Scientist: The target is a DUF4440 domain-containing protein from the Bacillus cereus group.

Target sequence: MNQLYKSNNMQIILKIYDGLSSSNMNPLLKNLDDNIQWIETTGFPYGGNYNGIESVKLIFSRLESEWDNYKSTAQNYYETTDEQIIIVEGFYSGVYKKTKNPFQANFVHIWKFEDRKIIEFKQCVDSYLVRKVMNP

Starting minibinder: SPEDLSPEERENREAMIKEMIKLVKKKAKNGSPEQKKKAKEALAELKEALKNLDTDAAWDTFLEFLAQ

Computed backbone of the complex, before any changes:
Amino acid sequence: MNQLYKSNNMQIILKIYDGLSSSNMNPLLKNLDDNIQWIETTGFPYGGNYNGIESVKLIFSRLESEWDNYKSTAQNYYETTDEQIIIVEGFYSGVYKKTKNPFQANFVHIWKFEDRKIIEFKQCVDSYLVRKVMNP
Amino acid sequence: SPEDLSPEERENREAMIKEMIKLVKKKAKNGSPEQKKKAKEALAELKEALKNLDTDAAWDTFLEFLAQ
């Protein structure tokens, strides 16, 4: 086992992904700064910069409405030496309702903290892999 | 490896690899001499992947670096 201690920020992130794997958003929502900058990568169908907790809720609502069993599965967690940024590597999975096509795509999530609150989230995923299942 | 990528998909790949480069630098900051050496090697490979927009190569390099 890695000897690295689990910082307060890392403990928050672990609970967030545990919650997301069981469709529970509460750990995420409780730890967001009110002015969270949530960045979905260019080319991703939901791409854009979203500000504030209500905008984040809308992103997840769109995912629920358009996808079956959409999940974010974390595989590895890394922390920068200043503990301000946590990097999560894993994969999305789900079935696009309109086409019934299943997908799986690797992601990198970058979480930036200030005073134990998440002030920025950035998502990287290969948009080609996502768009491929959305087109008939 | 076929590359009929839209301008938007090319931009996405560029941004993704640039973020990987940034994260390698950040993770190695204040690291041991061995960690900094490994980061330098990973950065050279990521920069080559960036030139080619080769996200498969970039993913392989990045994940291998993080696992160390």

Colleague: Every structure and binding outcome here comes from computation, and nothing has been measured.

Scientist: What does M16V do to the binder?

Colleague: It is predicted to impair binding. M16, in the binder's first helix, lies against the target's C124 and V125. Valine is also nonpolar, but shorter and branched near the backbone. The mutant cannot be placed reliably on the target, so the cause is unclear, and the starting sequence remains the working design.

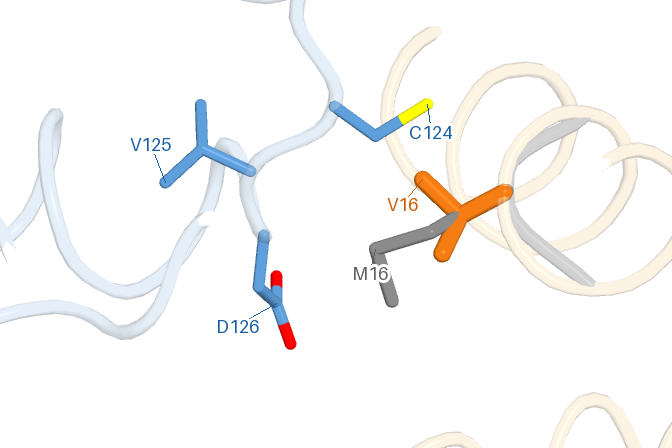
M16V overlaid on the earlier pose near target C124, V125 and D126, with the old side chain gray, the new one orange and target residues blue. In every panel, a dashed line is a polar contact in that particular model; the text goes by what most predictions agree on, which may be fewer bonds.

Scientist: How about E11Y?

Colleague: That mutant underperforms in silico. Binder E11 rests against T42 in a target loop. Tyrosine removes the charge and adds a bulky ring, and either change could matter, but there is no dependable model of the complex to tell us which. E11 stays.

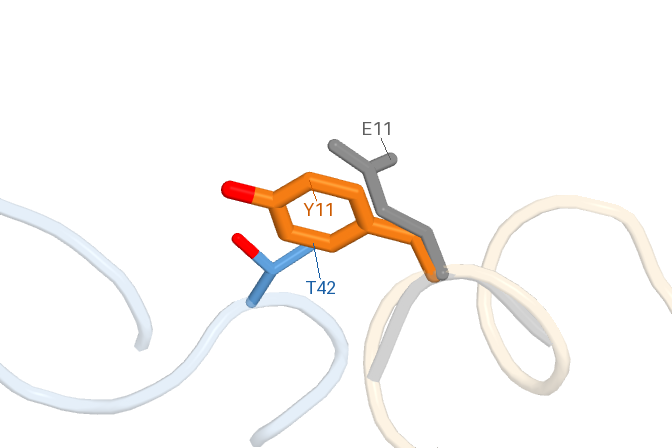
E11Y overlaid on the earlier pose, beside target T42.

Scientist: And M16W?

Colleague: Predicted binding is impaired, so methionine stays. A large, rigid indole may be hard to fit where the flexible methionine meets target C124 and V125. That is only an inference, since the mutant's position is uncertain, and excess bulk would not explain the valine result.

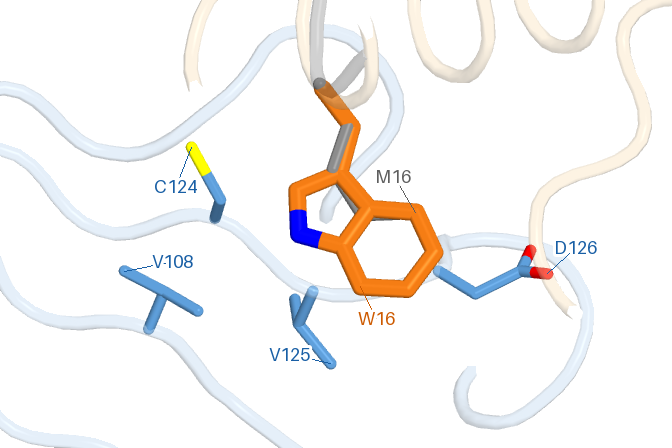
M16W overlaid on the earlier pose, with target V108, C124, V125 and D126.

Scientist: What happens with E8G, N12L and K27R together?

Colleague: The combination underperforms in silico and is dropped. In the working design, E8 touches target G43 and forms a salt bridge with R131, while K27 leans on target Y78. Binder N12 hydrogen-bonds to target T41 and the backbone of T42, V125 and S127. Glycine cannot form that salt bridge, and leucine's side chain cannot make hydrogen bonds. Both are plausible costs, but with simultaneous mutations and no trustworthy pose, neither can be singled out.

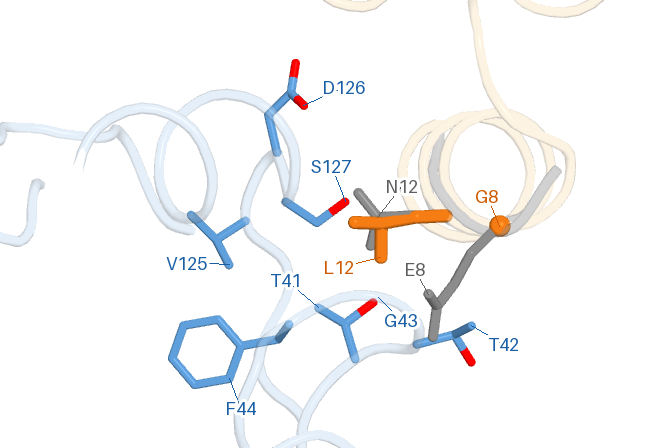
N12L and E8G overlaid on the earlier pose, with target T41 to F44 and V125 to S127.

Scientist: Take E8Q, E19N and L63Y.

Colleague: They are predicted to impair binding, and none is kept. Binder E19 lies along target I110 and C124 and pairs with K122, while L63, in the third helix, touches target E89. Neutral amides at 8 and 19 give up the charges that pair with R131 and K122, and tyrosine adds bulk at 63. The modelled complex is too uncertain to divide the blame.

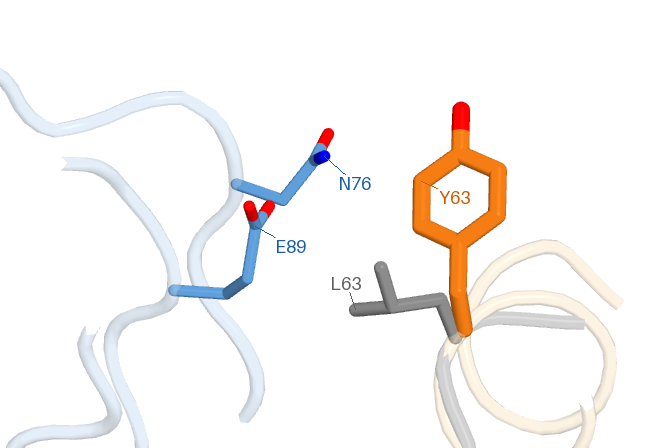
L63Y overlaid on the earlier pose, near target N76 and E89.

Scientist: What about K27Q, D56E and W59F?

Colleague: This mutant outperforms the working design by a wide margin in silico and replaces it. Where K27 touches target Y78, Q27 sits against T80 and T81 and hydrogen-bonds with T81, including its backbone. An amide suits such a polar loop because it can both donate and accept hydrogen bonds. F59 covers the same target strand residues as tryptophan, N106, F107 and V108, with a smaller ring, and binder F62 gains contact with target I87. Neither residue at 56 engages the target consistently. The new hydrogen bonds are an appealing explanation, but the credit belongs to the set.

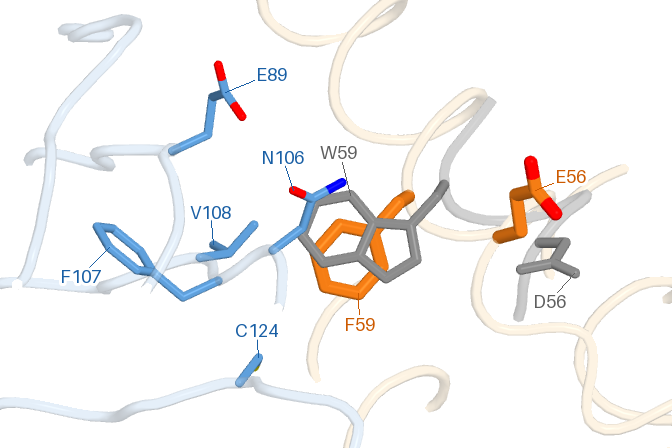
W59F and D56E, with target E89, N106, F107, V108 and C124.

Scientist: From there, how do F62H, L63I and L66I fare?

Colleague: They underperform badly in silico, leaving the working design unchanged. Binder F62 meets target I87 and V108, L63 meets E89, and L66 meets Y78 and I87. Histidine brings polarity to a largely hydrophobic patch, and isoleucine branches closer to the backbone than leucine, which changes its fit and is less favorable in a helix. Any of this could contribute, though no reliable pose emerges.

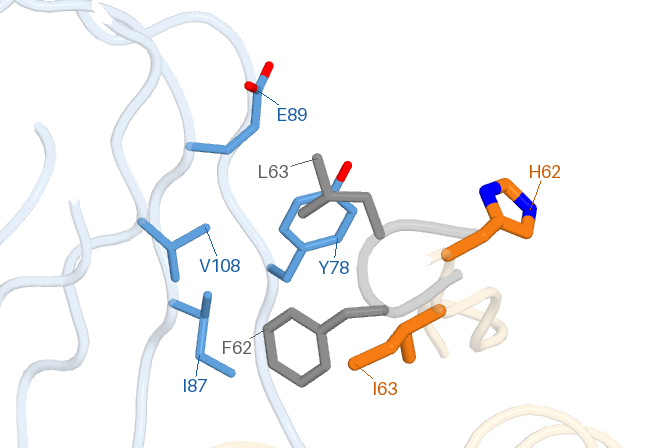
F62H and L63I overlaid on the earlier pose, with target Y78, I87, E89 and V108.

Scientist: And F59G, L63F and L66G?

Colleague: That set is predicted to impair binding severely and is discarded. The glycines remove the side chains that cover target N106 to V108, Y78 and I87, and glycine also tends to destabilize helices. A larger ring at 63, where leucine meets target E89, may fail to compensate or may do harm itself. The mutant has no convincing placement to settle that.

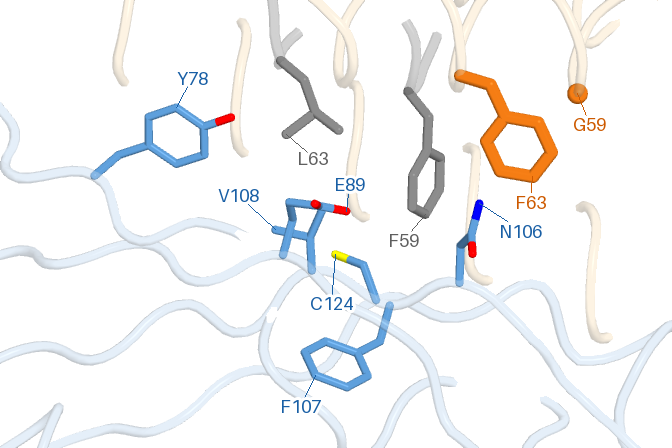
F59G and L63F overlaid on the earlier pose, with target Y78, E89, N106 to V108 and C124.

Scientist: What does N12D do alone?

Colleague: It underperforms in silico, so N12 stays. Asparagine bridges two stretches of the target, hydrogen-bonding with T41, S127 and the backbone of T42, V125 and S127. Aspartate keeps bonds to the S127 side chain and T42 backbone and adds one to the G43 backbone, but loses the others. It is nearly the same shape, yet its side chain can only accept hydrogen bonds. I infer that the site wants a donor as well.

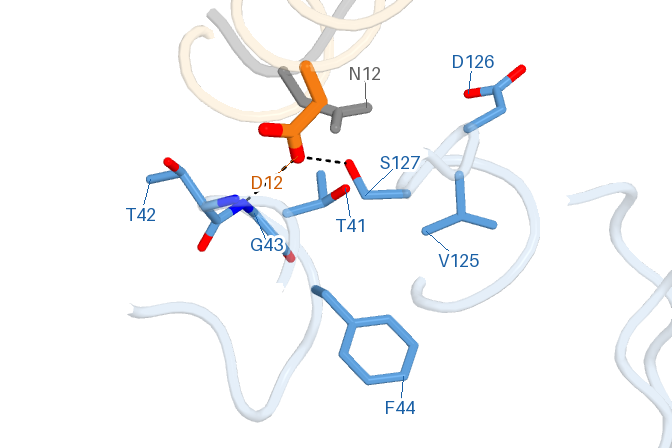
N12D among target T41 to F44 and V125 to S127.

Scientist: What about M16V on the current working design?

Colleague: Here it is predicted to improve binding greatly, and it is carried forward. V16 touches target C124 and gives up methionine's contact with V125, so the contacts do not explain the gain. The same mutation underperforms on the starting sequence, which differs only by K27Q, D56E and W59F. Perhaps those alter how the helices settle on the target, letting a compact side chain fit. A mutation's predicted effect can reverse with its background.

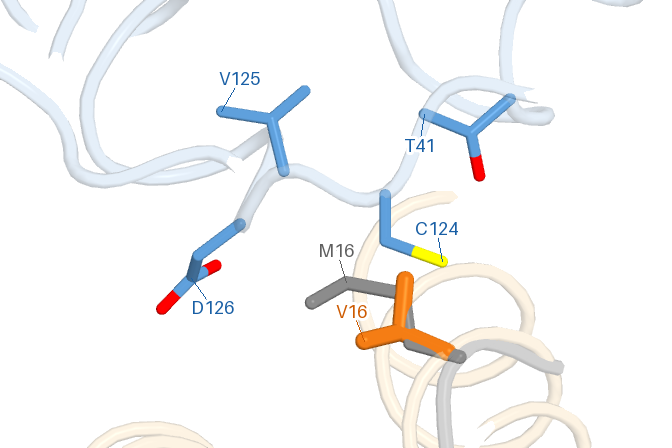
M16V with target T41, C124, V125 and D126.

Scientist: With V16 in place, how does E19L do?

Colleague: It is predicted to impair binding and is not adopted. Glutamate runs alongside target I110, K122 and C124 and ends in a salt bridge to K122. Leucine retains only the C124 contact, although binder F59 now reaches C124 too. Glutamate probably suits this mixed surface because it offers both a short hydrocarbon stem and a charged tip.

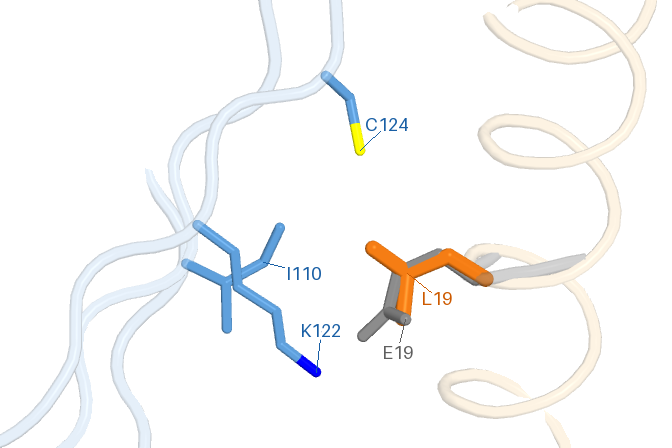
E19L beside target I110, K122 and C124.

Scientist: And N12D in this background?

Colleague: This time it underperforms heavily in silico, and asparagine is retained. N12 still links target T41 and T42 with V125 and S127 in the working design, whereas the aspartate mutant has no credible bound arrangement. Losing the donor, or placing a charge among backbone carbonyls, could explain why it loses in both backgrounds.

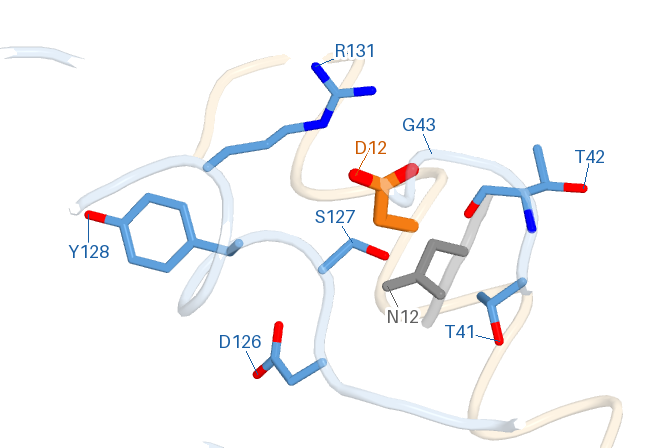
N12D with target T41 to G43, D126 to Y128 and R131.

Scientist: What comes of N12S, Q27R and T55S?

Colleague: A large predicted impairment of binding, so all are set aside. Each alters a hydrogen-bonding residue. Serine may be too short to span the N12 site, arginine replaces the amide that engages target T81, and S55 keeps a hydroxyl but lacks the methyl of T55, which both touches and hydrogen-bonds to target D126. The pose is too doubtful to show which matters.

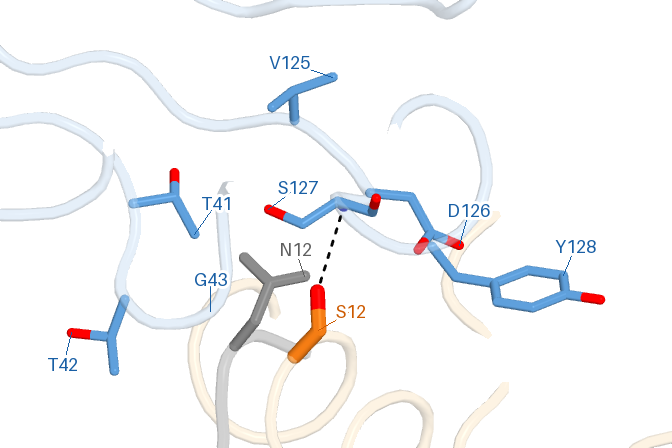
N12S with target T41 to G43 and V125 to Y128.

Scientist: How does L66M compare?

Colleague: It underperforms by a long way in silico, so leucine stays. L66 contacts target Y78 and I87, while methionine keeps only I87. Far from the mutation, binder E11 loses touch with target T42, and N12 loses its hydrogen bonds to the S127 side chain and V125 backbone. That suggests leucine helps seat the whole binder, so even a conservative swap can disturb distant contacts.

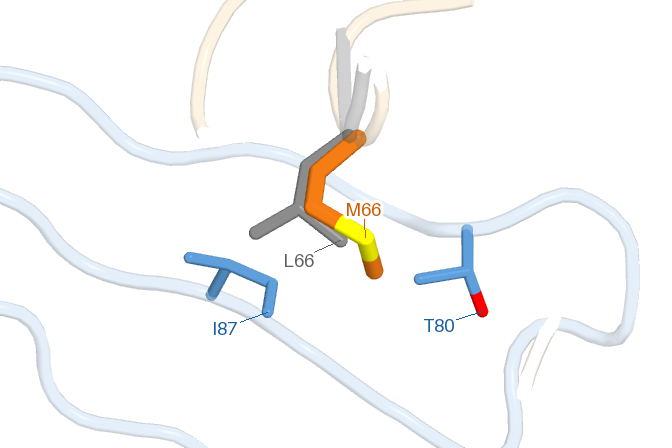
L66M near target T80 and I87, with the old binder overlaid on the new pose.

Scientist: And L5V?

Colleague: It is predicted to impair binding sharply and is left out. In the working design, L5 sits in the loop before the binder's first helix and rests against target Y128. The shorter valine might not reach that ring, but the mutant's placement is unreliable, and one contact hardly explains so large an effect.

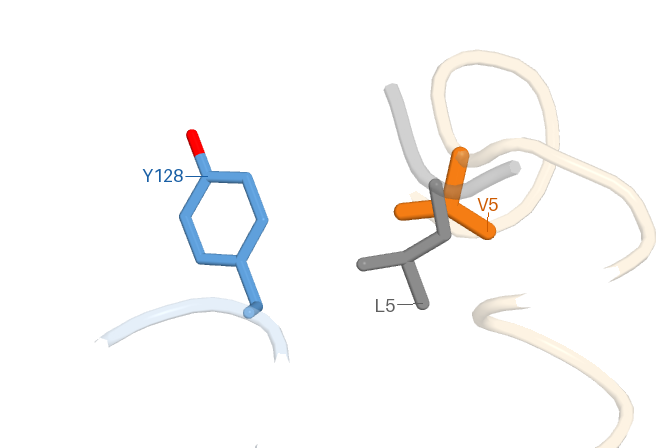
L5V beside target Y128.

Scientist: What does E9I do?

Colleague: It outperforms the working design in silico and is kept. Binder E9 touches target Y128 without forming a salt bridge. Isoleucine preserves that contact and adds S127. A nonpolar side chain probably suits the tyrosine ring better, and avoids the cost of partly shielding a charge from water.

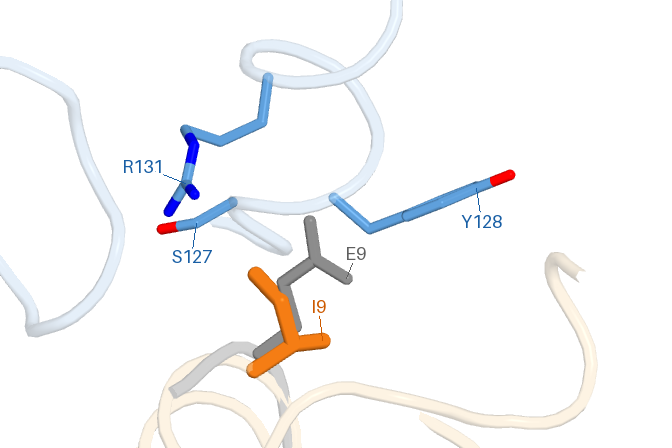
E9I with target S127, Y128 and R131.

Scientist: Which design comes out best overall?

Colleague: That one, carrying E9I, M16V, K27Q, D56E and W59F. It far outperforms the start in silico, with a confidently modelled interface.

Its sequence is: SPEDLSPEIRENREAVIKEMIKLVKKQAKNGSPEQKKKAKEALAELKEALKNLDTEAAFDTFLEFLAQ

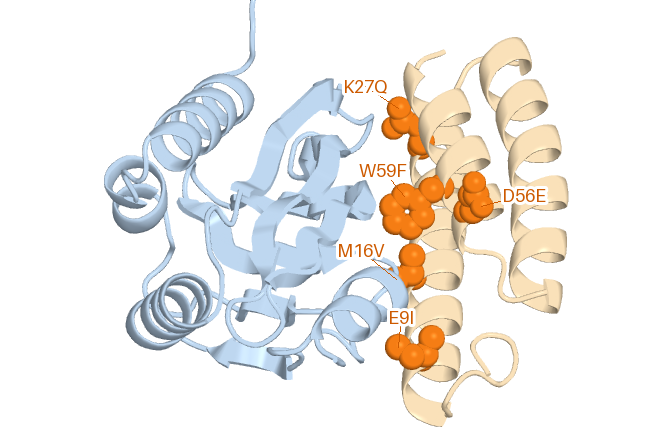
The final complex, with the target pale blue, the binder pale orange and side chains that differ from the start as orange spheres.

Scientist: So what does this target want from a binder?

Colleague: The predictions favor a first helix that matches polar partners closely. Binder N12 bridges the target's T41 loop and V125 to S127, and Q27 hydrogen-bonds with T81. Binder E8, R13, E19 and K26 pair with target R131, D126, K122 and D82, respectively. Nonpolar residues fill in between: I9 on target Y128, L23 on I87 and I110, and V16 on C124, though valine is favored only after K27Q, D56E and W59F.

On the third helix, they favor hydrophobic cover for the target's strands, with F59 over N106 to V108, F62 on V108, L63 by E89 and L66 on Y78 and I87, while T55 bonds to target D126. Several of these preferences rest only on contacts or combined mutations.

The single mutants argue against aspartate at binder position 12, leucine at 19, tyrosine at 11 and tryptophan at 16, the last two judged only on the starting sequence. The predictions also disfavor mild-looking replacements of the leucines, valine at 5 and methionine at 66.